The target is a FeoA domain protein from Eubacteriales, possibly one domain of the full protein: MPLLLAETGTSYTIVRICGSEKIKHYLESLGFIAGTAIVVVSKFNDYFLVNVKGSRIGIGREMAKRVIIR

The starting binder is a 123-residue nanobody: EVQLVESGGGLVKPGGSLRLSCAASGFFSSFLLVAWFRQAPGKEREFVSAISKGGSTYYARSVKGRFTISRDNAKNSLYLQMNSLRAEDTAVYYCAASFVLVGYYQELLYIYWGQGTLVTVSS

Here is the predicted structure of the unmutated complex.
Amino acid sequence: MPLLLAETGTSYTIVRICGSEKIKHYLESLGFIAGTAIVVVSKFNDYFLVNVKGSRIGIGREMAKRVIIR
Amino acid sequence: EVQLVESGGGLVKPGGSLRLSCAASGFFSSFLLVAWFRQAPGKEREFVSAISKGGSTYYARSVKGRFTISRDNAKNSLYLQMNSLRAEDTAVYYCAASFVLVGYYQELLYIYWGQGTLVTVSS
């Protein structure tokens, strides 16, 4: 399912990134890599605060749609 | 594909003012951060200012109080109002955009970059 639909506080595993090669490379360089754990810490109006590889990153709806989790 | 195009650069005397513009093609409302960076001759590119989608503004210490960043989502544009210009402000100014909110001063977090506009502050 897309990260957009994740429950806060639940740990998920990244399955893949959807989008152009530029977008995939960009998100992967920030730590959004298949097999990596991800947690949505908080949801705000304009972005999701996530924890991935020990870093807290704000990610918007358009990018949250592209991160596929299980 | 996203393109960022800067304009408004030029020659100005110390103490003068200049307004830079950055026009974006597509996805402007999706960027969580848009920013200005600058690179003086022989120096590394440095952070100048950023504005978040939510309206929060950030400034390098050297420009705070003199520069004002703003964005116009309807026009897909980013602006930098530069007042009280000094010789040390001479640089090529770059517009940059990011889909994430983290470390607004870090170049690595900006996925799209403009080609730059030259600002020269000289007597």
């Amino acid at each position: 399912m897309p990260l957009l639909l994740a429950e806060t506080g639940t740990s998920y595993t990244i399955v893949r990134i959807c989008g152009s090669e530029k977008i995939k490379h960009y998100l992967e360089s920030l730590g959004f890599i298949a097999g990596t754990a991800i947690v949505v810490v908080s949801k705000f109006n304009d972005y999701f605060l996530v924890n991935v590889k020990g870093s807290r990153i704000g990610i918007g709806r358009e990018m949250a749609k592209r991160v596929i989790i299980r | 594909e996203v393109q960022l195009v800067e304009s408004g650069g030029g020659l100005v005397k110390p103490g003068g003012s200049l307004r830079l513009s950055c026009a974006a093609s597509g996805f402007f409302s999706s960027f969580l951060l848009v920013a200005w960076f600058r690179q003086a001759p022989g120096k590394e590119r440095e952070f100048v200012s950023a504005i978040s989608k939510g309206g929060s503004t950030y400034y390098a210490r050297s420009v705070k109080g003199r520069f004002t960043i703003s964005r116009d989502n309807a026009k897909n544009s980013l602006y930098l109002q530069m007042n009280s210009l000094r010789a040390e402000d001479t640089a090529v100014y770059y517009c940059a955009a990011s889909f994430v909110l983290v470390g607004y001063y870090q170049e690595l977090l900006y996925i799209y970059w403009g080609q730059g506009t030259l600002v020269t502050v000289s007597s």

The site on the target combines a helical surface (K22, I23, Y26, S29, L30, M63), a strand (R56 to I59) and loop residues D46, Y47 and G60. Numbering is sequential along each chain and follows no antibody scheme. All structures and binding changes are computed, and none is confirmed by measurement. Each mutant is made from the best design so far, the incumbent, and compared with it.

The first mutant carries L108K in CDR3, where the leucine only grazes target Y26. With this substitution, affinity is predicted to hold about steady, and the start remains the incumbent. The lysine brushes target Y26 and L30, and binder F99 gains a backbone hydrogen bond with target G60, to no evident benefit.

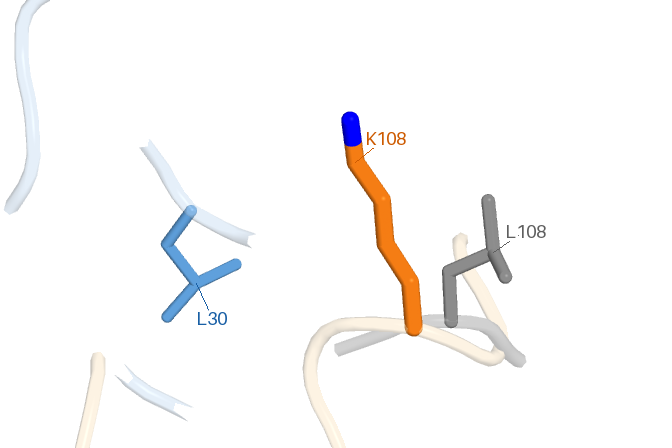
L108K beside target L30, with the old side chain gray, the new one orange and target residues blue. Here and below, any dashes link polar atoms that lie close in one sampled model; the description keeps to bonds found in a majority of the models.

Y112W enlarges a CDR3 tyrosine that rests against target K22. It appears detrimental to predicted binding. The tryptophan cannot be placed reliably, so poor accommodation of the larger ring is only a conjecture.

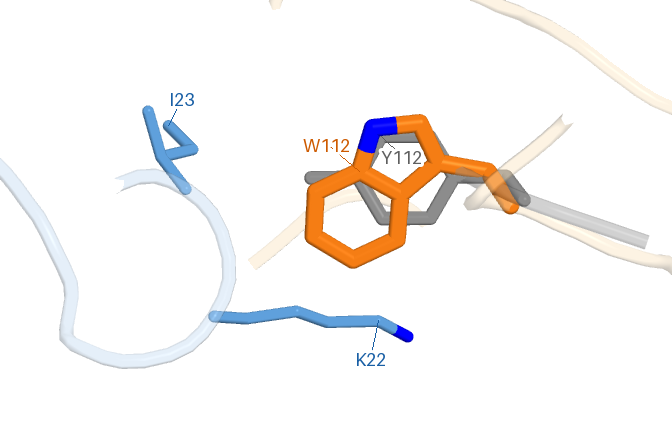
Y112W with target K22 and I23.

L109V shortens a CDR3 residue whose backbone hydrogen-bonds to target Y26. The modelled interface strengthens, and this mutant becomes the incumbent. Valine keeps the bond, while binder F99 gains a backbone hydrogen bond to Y26 and binder V100 loses its contact with that ring. The smaller, β-branched side chain may help indirectly, by changing how the loop settles around the tyrosine.

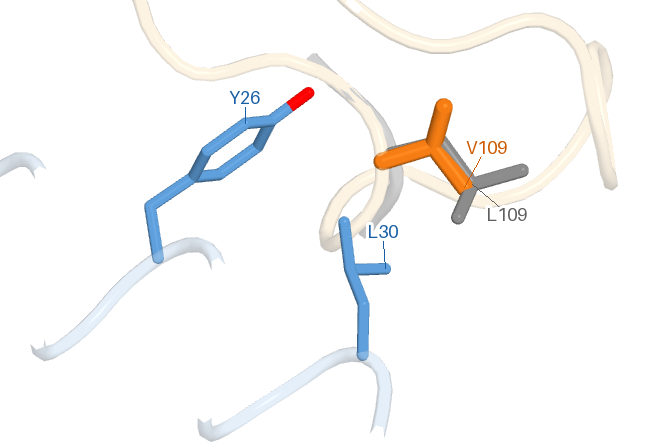
L109V with target Y26 and L30.

I111W replaces a CDR3 isoleucine lying against target K22, I23 and Y26. The computed call is weakened binding. Tryptophan keeps these partners and reaches target M63, but binder F99 loses its bond to Y26, binder L32 leaves target G60, and binder V100 shifts from target I57 to I59. The added bulk seems to displace its neighbors.

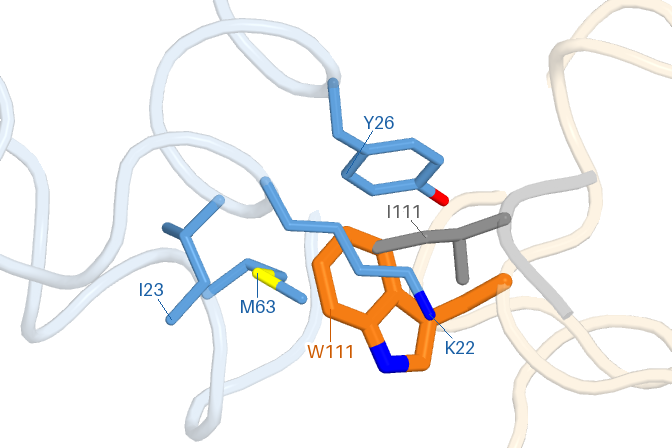
I111W with target K22, I23, Y26 and M63.

L32S alters the CDR1 leucine that covers target Y47, I59 and G60. Relative to the incumbent, the predicted interaction is far weaker. No dependable pose emerges, but serine is probably too small and polar to replace the leucine's hydrophobic packing.

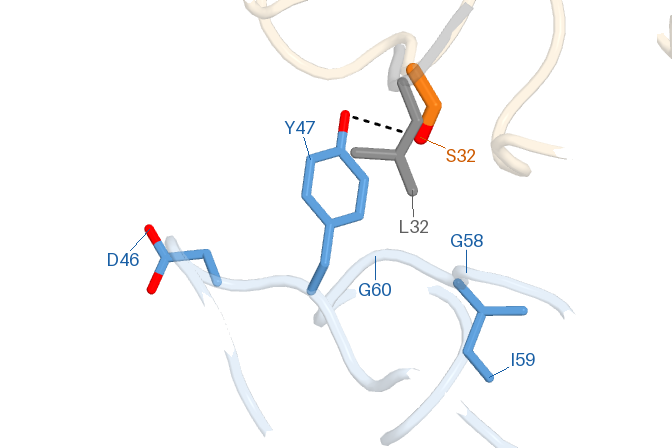
L32S with target D46, Y47 and G58 to G60.

F99R exchanges a CDR3 phenylalanine that packs against target Y26 and M63 and bonds through its backbone to Y26 and target G60. Should the binder carry it, affinity is expected to fall. Arginine retains G60 and M63 and meets target E62, but gives up Y26. Binder L32 and Y112 also lose contacts, although V100 and L108 gain some. Aromatic packing on Y26 likely outweighs proximity to an acidic residue.

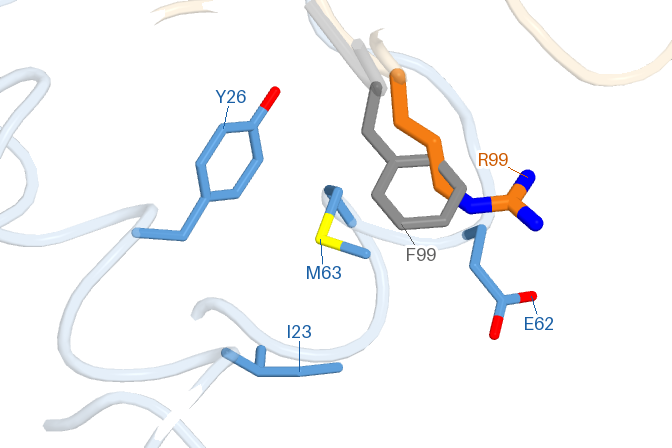
F99R with target I23, Y26, E62 and M63.

Y112F removes the hydroxyl from the CDR3 ring that contacts target K22. In the prediction, it appears detrimental to binding. Phenylalanine still lies against K22, so the contacts do not explain the loss. Together with Y112W, this suggests a preference for tyrosine over other aromatic residues.

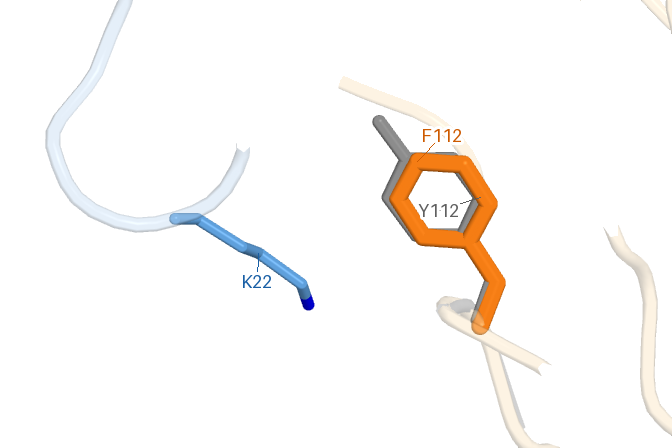
Y112F with target K22.

L32G deletes the CDR1 side chain that sits on target Y47, I59 and G60. The model says the interface weakens greatly. As with serine, the pose is uncertain, and both results suggest that the leucine's nonpolar bulk helps anchor the binder.

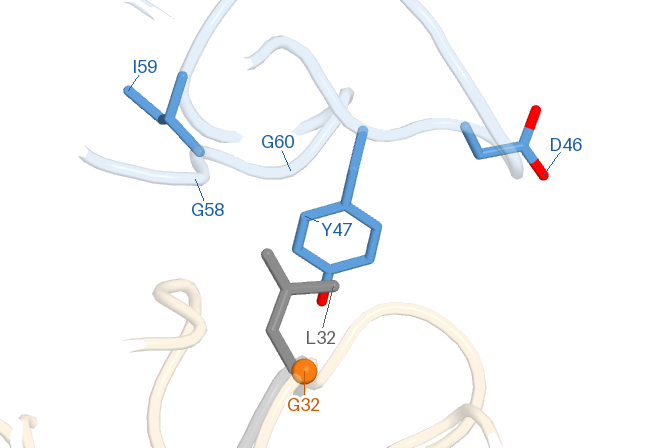
L32G with target D46, Y47 and G58 to G60.

L108K is now made alongside V109, where the leucine lightly touches target Y26 and L30. The computed call is improved binding, and the double mutant becomes the incumbent. Lysine makes the same marginal contacts, which leaves the gain unexplained. Since the substitution is about neutral beside L109, its value seems to depend on the neighboring residue.

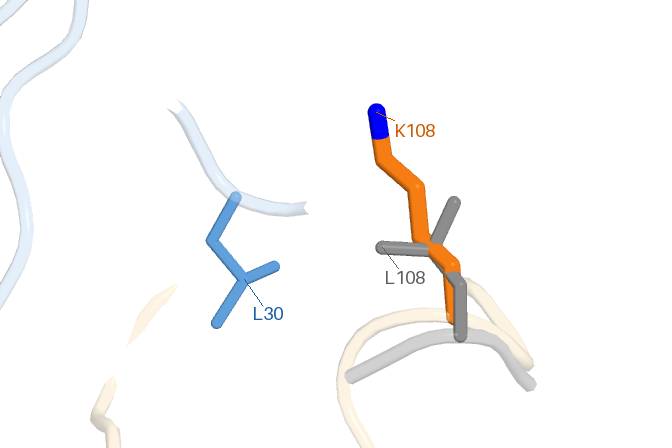
L108K with target L30.

I111W is made in this new background, where the isoleucine contacts target K22 and Y26. It makes the predicted interaction far weaker than the incumbent's. Tryptophan adds target I23 and M63, and new hydrogen bonds join binder K108 and F99 to the backbones of target S29 and G60, respectively. However, F99 loses both its packing and its bond with Y26, and binder V100 again moves off target I57. The extra contacts apparently cannot compensate for the disturbance around Y26.

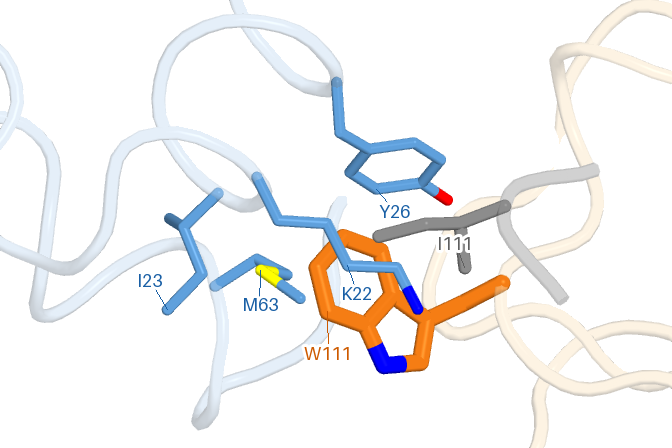
I111W with target K22, I23, Y26 and M63.

L101Q changes a CDR3 leucine that lies on target Y47 and G58 and pairs with the G58 backbone. With glutamine here, affinity is predicted to fall. The backbone bond survives, but the side-chain packing disappears, as does the contact of binder K53 with target D46. A polar amide is probably a poor substitute for leucine against the Y47 ring.

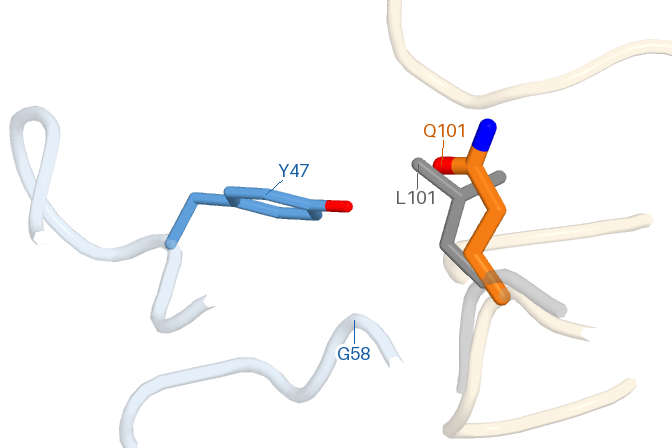
L101Q with target Y47 and G58.

S98Y replaces the CDR3 serine that hydrogen-bonds to target Y26. It appears highly detrimental to modelled binding. The mutant has no trustworthy pose; plausibly, a large ring cannot fit where the short serine reaches its partner.

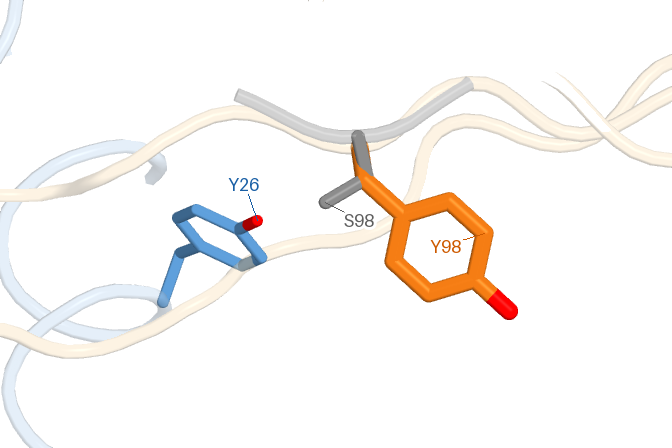
S98Y laid onto the earlier design's pose, with target Y26.

S98I puts a branched hydrocarbon in place of the same hydrogen-bonding serine. The model says the interface weakens greatly. Isoleucine packs against target Y26, but the serine's bond is gone, along with the bond from binder F99 to Y26, and other contacts rearrange. Both substitutions at position 98 point to a need for small size, a well-placed hydroxyl, or both.

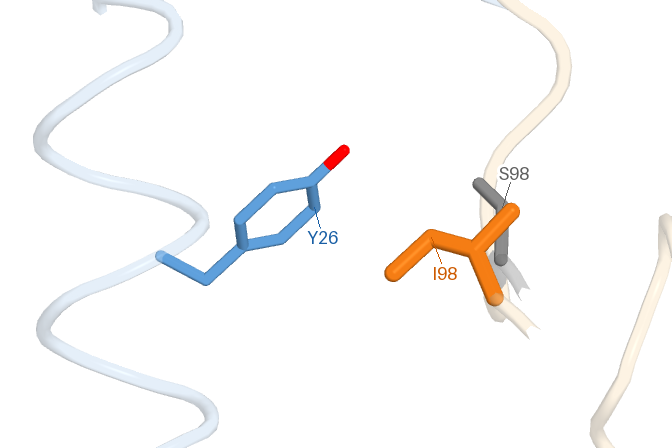
S98I with target Y26.

K53N alters the CDR2 lysine that leans on target D46. The computed call is weakened binding. Asparagine hydrogen-bonds to D46, and binder E1 gains a salt bridge with target K22. Losing the positive charge beside the aspartate may cost more than these bonds return.

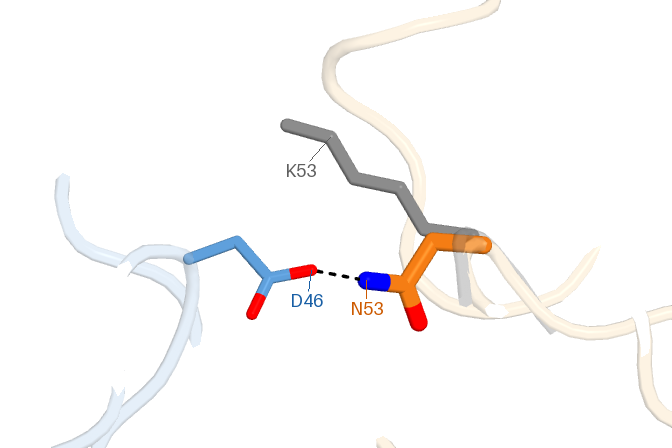
K53N with target D46.

V102A trims a CDR3 valine in contact with target I57. It makes the predicted interaction stronger, and the mutant becomes the incumbent. Alanine has no persistent contact with the target, so the contacts do not account for the gain. A smaller residue might ease the loop's fit beside the strand.

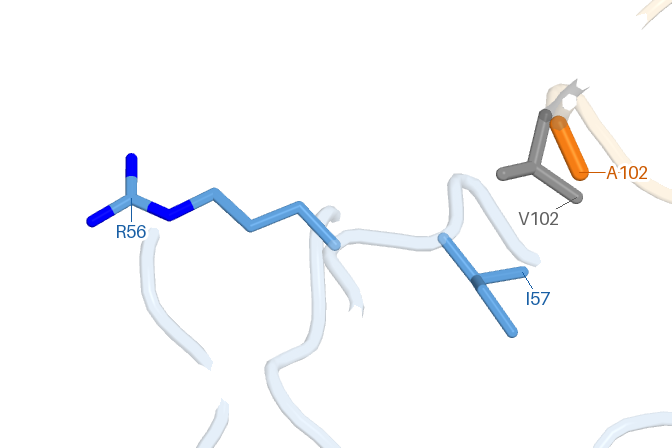
V102A with target R56 and I57.

V109E introduces an acid at the CDR3 position whose backbone bonds to target Y26. Should the binder carry it, affinity is expected to fall. The bond persists, and binder L32 and F99 even gain contacts. Because leucine, valine and glutamate all make this bond, the difference likely lies in the side chain, with a compact, nonpolar one suiting the loop best.

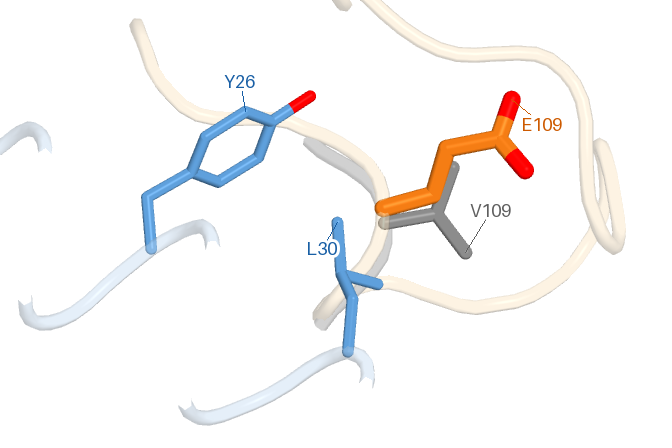
V109E with target Y26 and L30.

F99V shrinks the CDR3 residue that nestles among target I23, Y26 and M63 and bonds through its backbone to Y26. It appears detrimental to predicted binding. Valine still touches Y26 and M63 but loses I23 and the bond, and binder L32 leaves target I59. As with arginine, the result suggests that the phenyl ring fills this surface better.

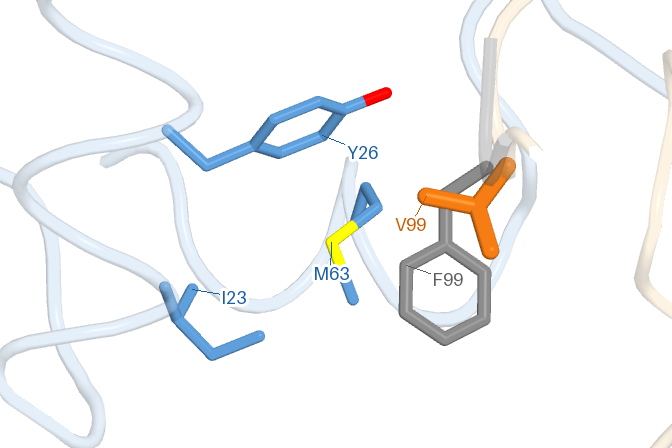
F99V with target I23, Y26 and M63.

The best design of the series carries V102A, L108K and L109V, has a confidently modelled interface and is predicted to bind far better than the start: EVQLVESGGGLVKPGGSLRLSCAASGFFSSFLLVAWFRQAPGKEREFVSAISKGGSTYYARSVKGRFTISRDNAKNSLYLQMNSLRAEDTAVYYCAASFVLAGYYQEKVYIYWGQGTLVTVSS

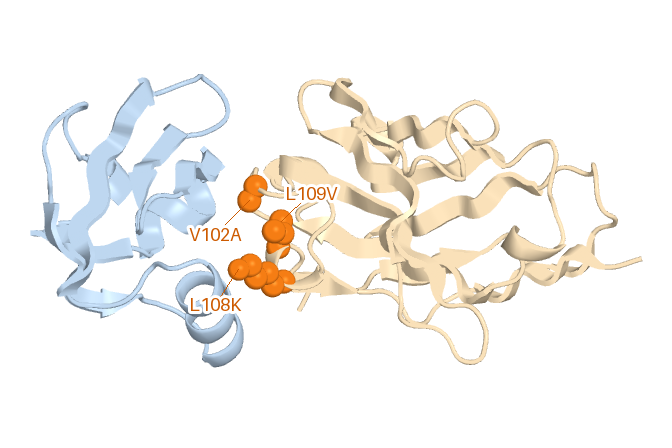
The final complex, with the target pale blue, the binder pale orange and the side chains that differ from the start as orange spheres.

The predictions favor a binder whose CDR3 surrounds target Y26, with a small hydrogen-bonding serine at 98, phenylalanine at 99, a compact valine at 109 and isoleucine at 111, while tyrosine at 112 rests on target K22. Along the target's strand and loops, they favor leucines at binder positions 32 and 101, backbone pairing with target G58, and lysine at 53 beside target D46. Binder V100 bridges target L30 and I57, although no mutant tests it. At the margin, alanine is preferred at 102, and lysine at 108 when 109 is valine.

The predictions disfavor extra bulk at 98 or 111, small or polar replacements for the two leucines, an acid at 109, other aromatic residues at 112, and loss of the ring at 99 or the charge at 53. Preserving the fit around target Y26 appears to matter more than adding contacts.